# Nanobody variants against a Myb-like DNA-binding domain-containing protein

The target is a Myb-like DNA-binding domain-containing protein.

Target sequence: MTKELLEQYPDICAELRGLEAEAATVYSDIVTGSRTEFPYTMRTVQICGTAPVSPETAAYMELLRQQKAEIEDFADSLTSPRKRRLVRCVMQHGRRWNVIRRLMGGDKSPDAVRMEFERIFKNF

Starting nanobody, numbered sequentially along the chain: QLQLVESGGGLVQAGGSLRLSCTASGSIYPNGWFRQGPGKEREFVAVIFWGTGLPYYVDSVKGRFTISRDNAKNTLYLQMNSLKSEDTAVYYCAARTGGHVPFGYWGKGTRVTVSS

Folding the sequences together gives this model.
């Protein structure tokens, strides 16, 4: 686990959301069809799950899911409530230290909060 | 037709360096590199995330490869340093179309051979 990977958590999540939404859309379109025989009624079966994607896309999505889980497990493994809160703020906001400083509260500057975050990884 | 053109491949000794380039025509934006070694499936190497523009790498190339992009030239680069024989592959440039069809456009590939 590196600080750089953890700072990428928002990007990993956004990439996965886009890929998963597109896969679900394709699968829904495939199973949404009209009957060609009487009675001529539309029946839509919404199946939530992974639709067929190229092997390259599937492998990439799985790699991203594994990385996302590793980051989440790292955050959950922290015993210090303050460290866990700080890590979760970075997981949500990336390198937006001005935002993170306000969310953490207190009198620390954005740079001081960034340095506190970096110190978490000096012991790993 | 929209096309991606890779260049920069070649034969290099282990420990050497190569820089791959991928230039796109039209309104597609290359953002990823994949590779296919002899007798293997095509595997992910590196990408620039669409949102932030930050790079992401497979573990086996971290610290050795650097992906970058020149937006003015619509060109994607892969700087490959400290090359190993296991890096021998055909390297493919890939692009996303609008963020809804992942890796919908591929180049023809450029061969990289790393001799020991």
């Amino acid at each position: 686990m590196t600080k750089e990977l953890l700072e990428q958590y928002p990007d990993i999540c956004a990439e996965l959301r886009g890929l998963e939404a597109e896969a679900a859309t394709v699968y829904s379109d495939i199973v949404t069809g009209s009957r060609t025989e009487f009675p001529y009624t539309m029946r839509t079966v919404q199946i939530c799950g992974t639709a067929p994607v190229s092997p390259e896309t599937a492998a990439y999505m799985e790699l991203l899911r594994q990385q996302k889980a590793e980051i989440e497990d790292f955050a959950d493994s922290l015993t210090s409530p303050r460290k866990r809160r700080l890590v979760r703020c970075v997981m949500q906001h990336g390198r937006r230290w001005n935002v993170i400083r306000r969310l953490m509260g207190g009198d620390k500057s954005p740079d001081a909060v960034r340095m506190e975050f970096e110190r978490i990884f000096k012991n790993f | 037709q929209l096309q991606l053109v890779e260049s920069g491949g070649g034969l290099v000794q282990a420990g050497g360096s190569l820089r791959l380039s991928c230039t796109a025509s039209g309104s597609i934006y290359p953002n990823g590199w994949f590779r296919q070694g002899p007798g293997k499936e095509r595997e992910f190497v590196a990408v620039i995330f669409w949102g932030t523009g930050l790079p992401y790498y497979v573990d086996s190339v971290k610290g050795r490869f650097t992906i970058s992009r020149d937006n003015a030239k619509n060109t994607l680069y892969l700087q490959m340093n400290s090359l190993k024989s296991e890096d021998t592959a055909v390297y493919y440039c890939a692009a996303r179309t609008g963020g809804h069809v992942p890796f919908g456009y591929w180049g023809k590939g450029t061969r990289v051979t790393v001799s020991s």

Nothing here is measured in an experiment: both the structures and the effects on binding are computational predictions.

## The helix around target Glu15

Binder Gly51 has no steady contact with the target. What happens on changing glycine 51 to phenylalanine?

Predicted affinity increases, and this design becomes the current lead. Phe51 lies against target Glu15, Gly18 and Leu19 and forms a backbone hydrogen bond to Glu15. Binder Trp50 also gains a backbone hydrogen bond to Glu15, while binder Thr52 loses its hydrogen bond to target Asp11. Gly18 has no side chain, so it probably leaves a shallow hollow on the helix that a flat ring can cover.

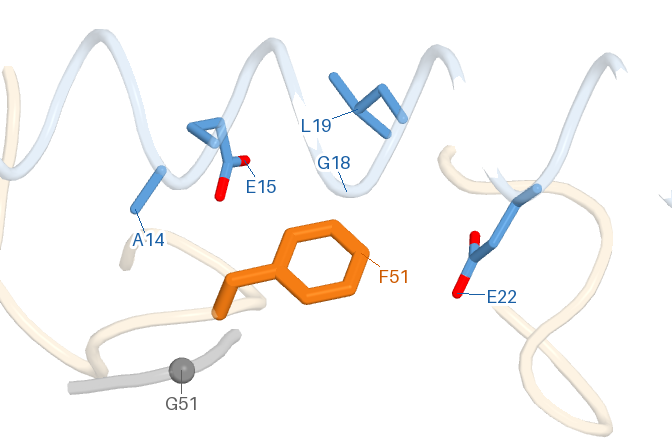
Glycine 51 to phenylalanine, with the old binder laid onto the new pose, the old residue in gray, the new in orange, and target Ala14, Glu15, Gly18, Leu19 and Glu22 in blue. Each close-up shows one of several predicted models, with close polar atoms joined by dashes; only those that persist from model to model count as bonds in the text.

## The surface from target Val53 to Tyr60

Binder Pro102 rests against target Leu19. How does a design fare with the edit proline 102 to aspartate?

It outperforms the current lead in silico and replaces it. Asp102 meets target Val53 and Ser54, hydrogen bonding to the backbone and side chain of Ser54 and to Thr57. Binder Val101 now touches target Ala23, and binder Phe103 gains a backbone hydrogen bond to Thr57. The target passes from a loop into a helix here, and a carboxylate likely suits the spot because it accepts hydrogen bonds that proline's ring cannot.

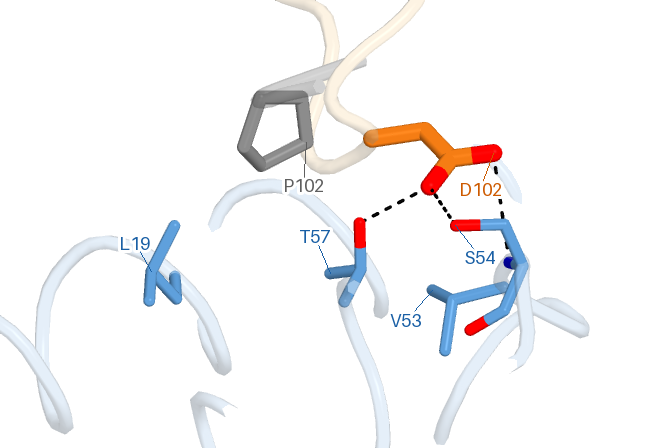
Proline 102 to aspartate, with target Leu19, Val53, Ser54 and Thr57.

Besides that backbone bond, binder Phe103 makes close contact with target Thr57 and Tyr60. What follows from changing phenylalanine 103 to valine?

Computed binding goes down, and the edit is dropped. Val103 keeps the backbone bond but loses the packing against both residues. Binder Phe34 also parts from target Glu56, and binder Tyr56 from target Ile12. Valine seems too short to replace an aromatic ring beside Tyr60.

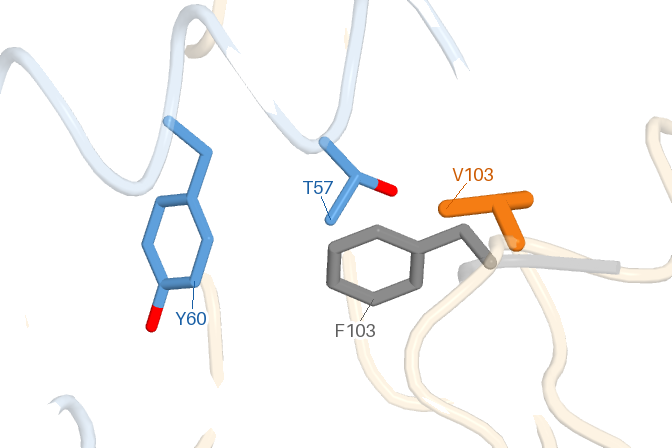
Phenylalanine 103 to valine, with target Thr57 and Tyr60.

Binder Val47 also touches target Tyr60. What is the effect of changing valine 47 to isoleucine?

Predicted affinity is about the same, so the current lead keeps valine. Ile47 still meets Tyr60, while binder Phe103 no longer nestles against target Thr57. Either branched hydrophobic side chain appears to fit, with the extra carbon finding no new partner.

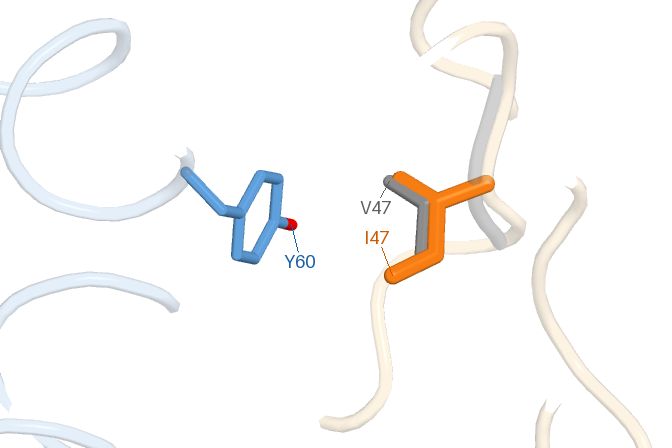
Valine 47 to isoleucine, beside target Tyr60.

## The patch around target Asp11

Binder Phe49 sits among target Asp11, Ile12, Glu15 and Leu64. What does changing phenylalanine 49 to serine do?

The result is a large predicted loss, and Phe49 stays. The modelled binder cannot be placed reliably on the target, so its new contacts are unknown. The ring spans neighboring target helices, and a small polar serine probably leaves a gap over hydrophobic Ile12 and Leu64.

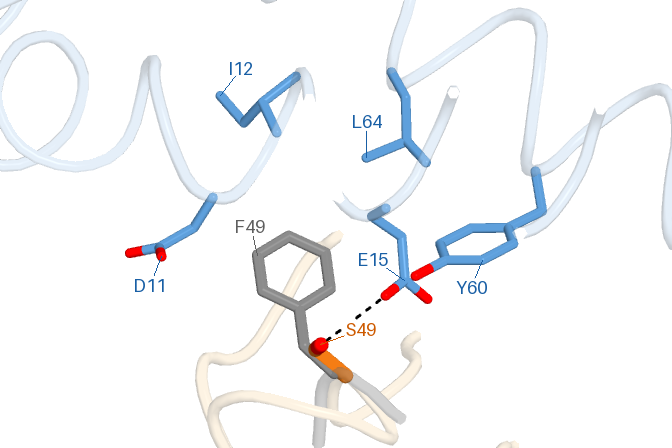
Phenylalanine 49 to serine, with target Asp11, Ile12, Glu15, Tyr60 and Leu64.

Binder Leu54 leans on target Asp11. How does the edit leucine 54 to arginine compare?

Computed binding goes up, making this the current lead, with Phe51, Asp102 and Arg54. The arginine keeps the contact with Asp11 and adds a salt bridge to it, although it also lies near the positive charge of target Arg95. Binder Thr52 regains its hydrogen bond to Asp11. A polar side chain plausibly suits this acidic spot better than leucine, but this design alone cannot show that the charge is responsible.

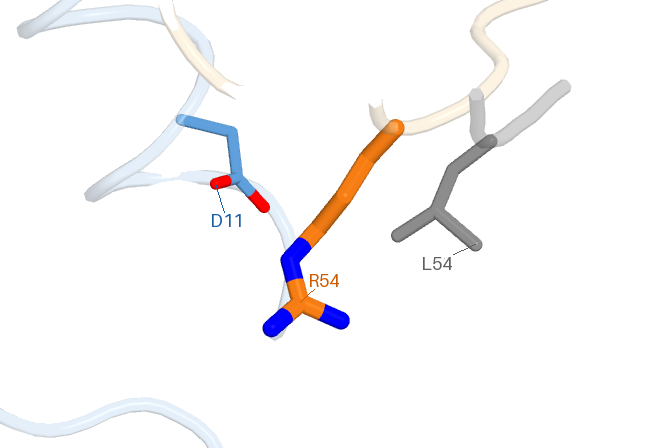
Leucine 54 to arginine, beside target Asp11.

## The binder's CDR2 and CDR3 loops

Binder Gly98, in CDR3, makes no lasting contact with the target. What comes of changing glycine 98 to proline?

The design is level with the current lead in silico and is not carried forward. Pro98 finds no steady partner either. Proline restricts the backbone, but the loop apparently tolerates that here without benefiting.

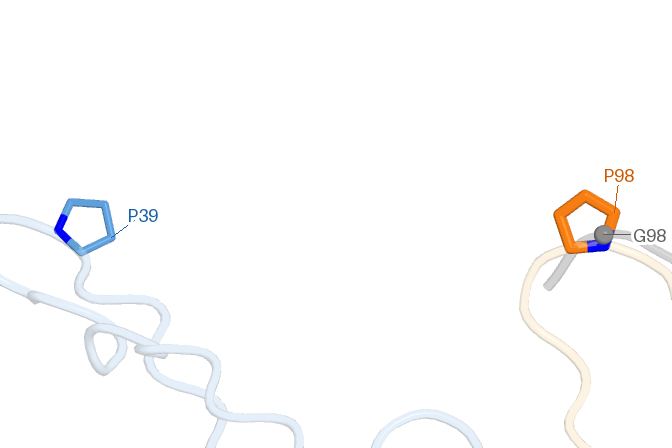
Glycine 98 to proline, with target Pro39.

In the current lead, Phe51 of CDR2 covers target Glu15, Gly18, Leu19 and Glu22 and has its backbone bond to Glu15. What happens with phenylalanine 51 to threonine?

Predicted affinity decreases, so phenylalanine remains. Thr51 touches only target Ala14 and lacks the backbone bond. Binder Arg96 gains a salt bridge with target Glu15, while binder Thr52 loses its hydrogen bond to target Asp11. Threonine is probably too small to cover the same stretch of helix.

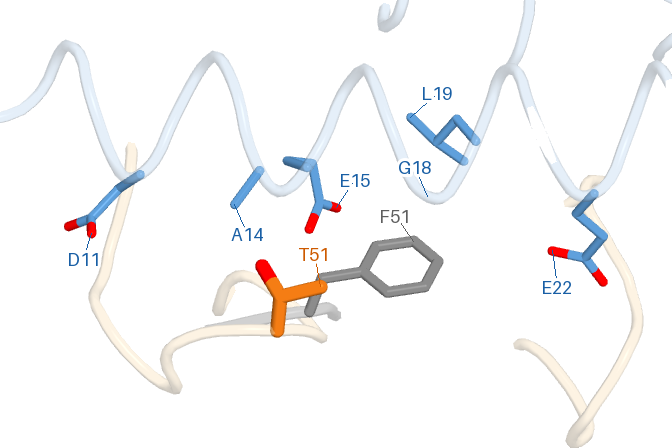
Phenylalanine 51 to threonine, with target Asp11, Ala14, Glu15, Gly18, Leu19 and Glu22.

Binder Arg54 touches target Asp11 and forms a salt bridge with it, close to target Arg95. Where does changing arginine 54 to glutamine leave the design?

Computed binding holds steady, and the current lead keeps arginine. Gln54 contacts Asp11 with neither the salt bridge nor the like-charge pairing with Arg95. The earlier gain over leucine may therefore reflect polarity more than charge, or arginine's attraction and repulsion may roughly cancel.

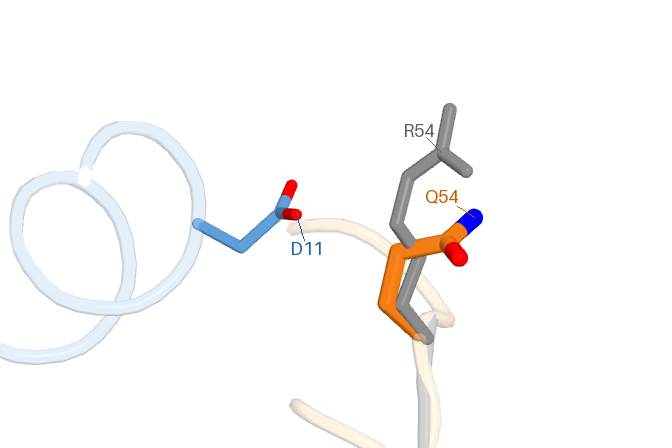
Arginine 54 to glutamine, beside target Asp11.

Binder Phe51 lies along the target helix from Glu15 to Glu22. How does a design with phenylalanine 51 to leucine perform?

It underperforms in silico and is set aside. Like threonine, Leu51 reaches only target Ala14 and loses the backbone bond to Glu15. Binder Arg96 switches its salt bridge from target Glu22 to Glu15. Binder Thr52 loses its bond to target Asp11, and binder Phe103 its packing against target Thr57. Hydrophobic character alone seems insufficient at position 51, which points to the ring's size and flat shape.

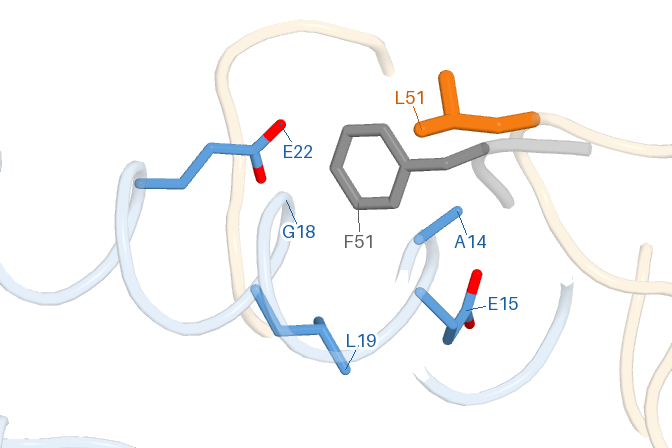
Phenylalanine 51 to leucine, with target Ala14, Glu15, Gly18, Leu19 and Glu22.

Binder His100 only grazes target Glu22. What results from changing histidine 100 to glutamate?

There is no clear predicted gain or loss, and histidine stays. Glu100 is just as marginal a neighbor of Glu22. Acidic side chains can repel each other, but these are presumably too loosely associated for that to matter.

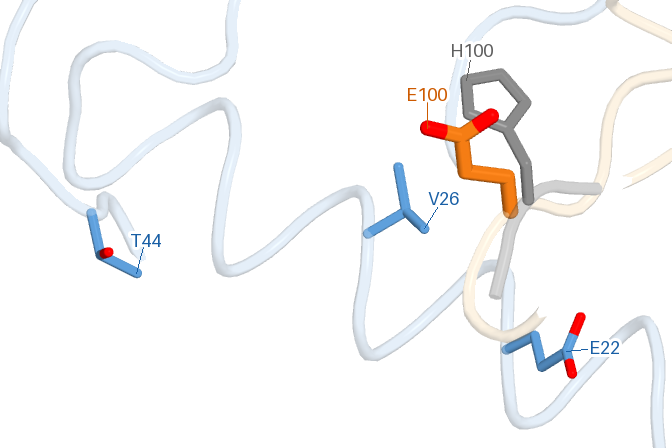
Histidine 100 to glutamate, with target Glu22, Val26 and Thr44.

Binder Arg54 pairs with the charge of target Asp11 while lying near target Arg95. What about arginine 54 to lysine?

Predicted affinity is essentially unchanged, so arginine is retained. Lys54 touches Asp11 but forms no salt bridge, despite its positive charge. With arginine, glutamine and lysine all comparable, the simplest inference is that this position favors a long polar side chain and does not require the bridge.

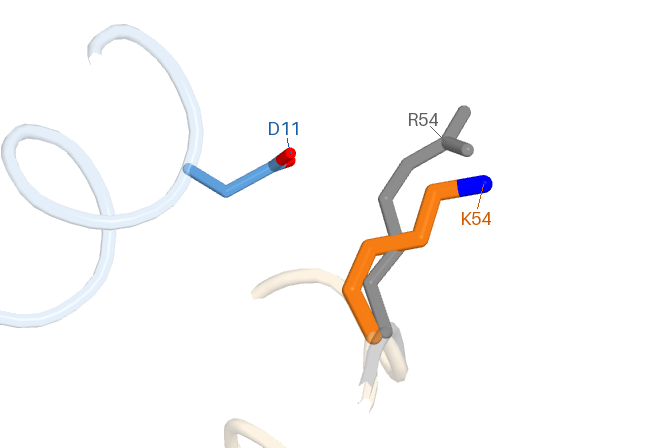
Arginine 54 to lysine, beside target Asp11.

Binder Trp50 engages target Glu15 through a backbone hydrogen bond. How does the design respond to changing tryptophan 50 to glycine?

This edit brings a predicted loss and is not kept. Gly50 preserves the backbone bond, but binder Thr52 loses its bond to target Asp11, and binder Arg96 trades target Glu22 for Glu15 as its salt bridge partner. Binder Asp59 gains a hydrogen bond to target Gln67. The contact at position 50 does not explain the loss; glycine may loosen the loop that carries Phe49 and Phe51.

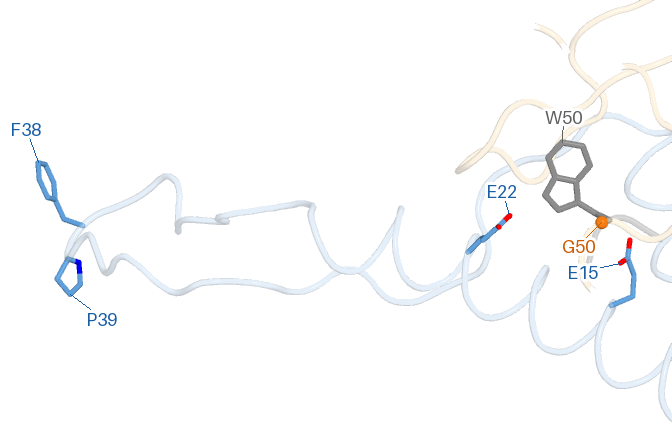
Tryptophan 50 to glycine, with target Glu15, Glu22, Phe38 and Pro39.

Starting again from binder Trp50 and its backbone bond to target Glu15, what does tryptophan 50 to serine do?

The design roughly matches the current lead in silico, and tryptophan stays. Ser50 makes the same backbone bond, with no contact changes elsewhere. The large indole ring therefore looks dispensable, which fits the idea that glycine's drawback is flexibility.

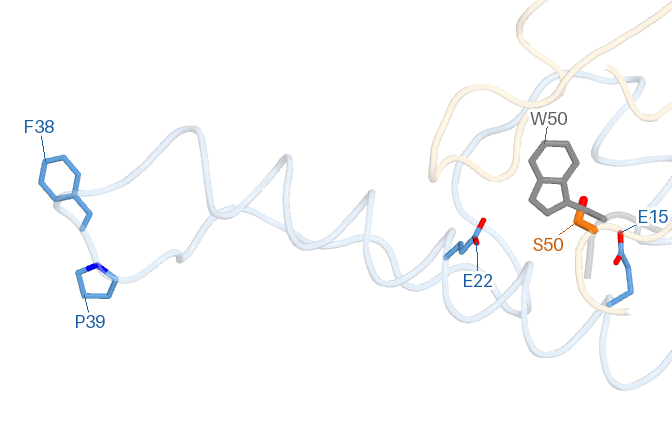
Tryptophan 50 to serine, with target Glu15, Glu22, Phe38 and Pro39.

Binder Gly99 has only a glancing contact with target Glu22. What is the effect of changing glycine 99 to histidine?

Computed binding stays about where it is, and the edit is not adopted. His99 likewise just brushes Glu22. The position probably lies at the rim of the interface, where an added ring has room but little to hold.

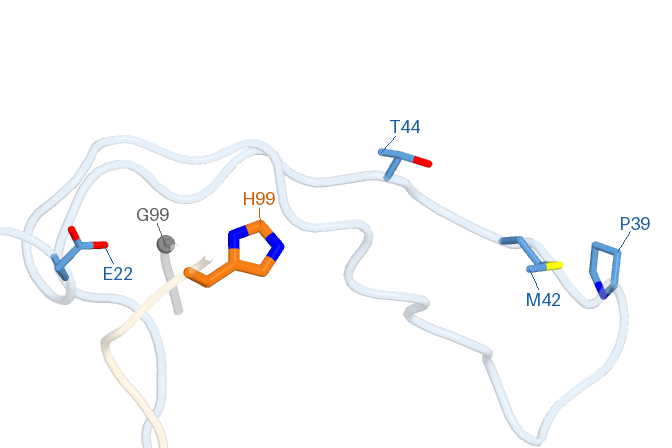
Glycine 99 to histidine, with target Glu22, Pro39, Met42 and Thr44.

Binder Phe51 has its backbone bond to target Glu15 and rests on that residue, Gly18, Leu19 and Glu22. What follows from changing phenylalanine 51 to proline?

Predicted affinity decreases sharply, and the current lead stands. Pro51 has no steady target contact. Binder Trp50 loses its backbone bond to target Glu15, binder Arg54 its packing against target Asp11, and binder Arg96 moves its salt bridge from target Glu22 to Glu15. Binder Tyr56 gains a contact with target Tyr60. Proline lacks both an aromatic ring and a backbone amide hydrogen, and its rigid geometry likely distorts the loop as well.

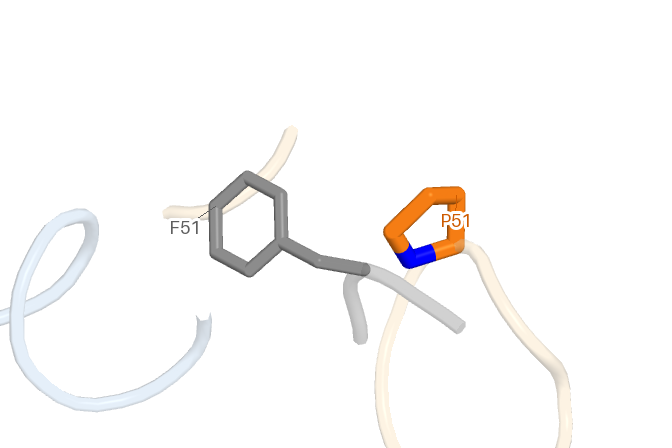
Phenylalanine 51 to proline, with the old binder laid onto the new pose and no target residue near enough to be drawn.

## The whole interface

The best design overall combines glycine 51 to phenylalanine, proline 102 to aspartate and leucine 54 to arginine. It far outperforms the starting nanobody in silico, and its interface is predicted with moderate confidence.

Its sequence: QLQLVESGGGLVQAGGSLRLSCTASGSIYPNGWFRQGPGKEREFVAVIFWFTGRPYYVDSVKGRFTISRDNAKNTLYLQMNSLKSEDTAVYYCAARTGGHVDFGYWGKGTRVTVSS

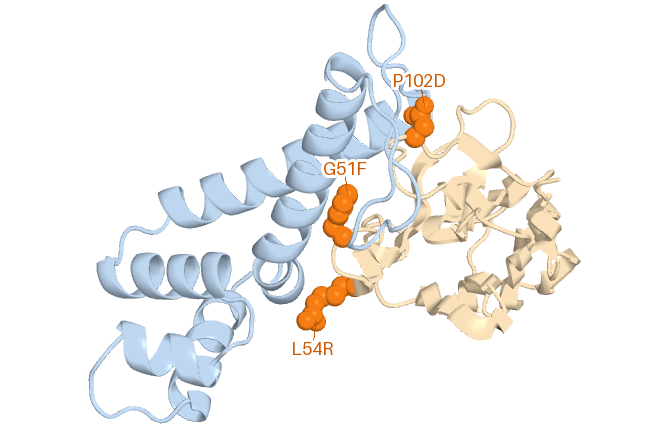
The whole final complex, with the target in pale blue, the binder in pale orange and the side chains that differ from the start as orange spheres.

The predictions favor aromatic rings against this target's helices. Binder Phe49 spans target Ile12 and Leu64, binder Phe51 covers the surface around target Gly18, and binder Phe103 meets target Tyr60. Every replacement tried for these rings is a predicted loss, although no other aromatic residue is compared. Binder Phe34, Arg42 and Trp106 also contact target Glu56, and binder Phe44 and Tyr56 lie further along that helix, but no edit tests their contribution.

At the polar patches, the predictions favor a hydrogen bond acceptor such as aspartate at binder position 102, facing target Ser54 and Thr57. Binder position 54, beside target Asp11, does about equally well with arginine, lysine or glutamine. There is also latitude for valine or isoleucine at binder position 47, tryptophan or serine at 50, and each of the edits tried at 98 to 100.

The predictions weigh most heavily against serine at binder position 49 and proline at 51. They also disfavor glycine at 50; glycine, threonine or leucine at 51; leucine at 54; proline at 102; and valine at 103.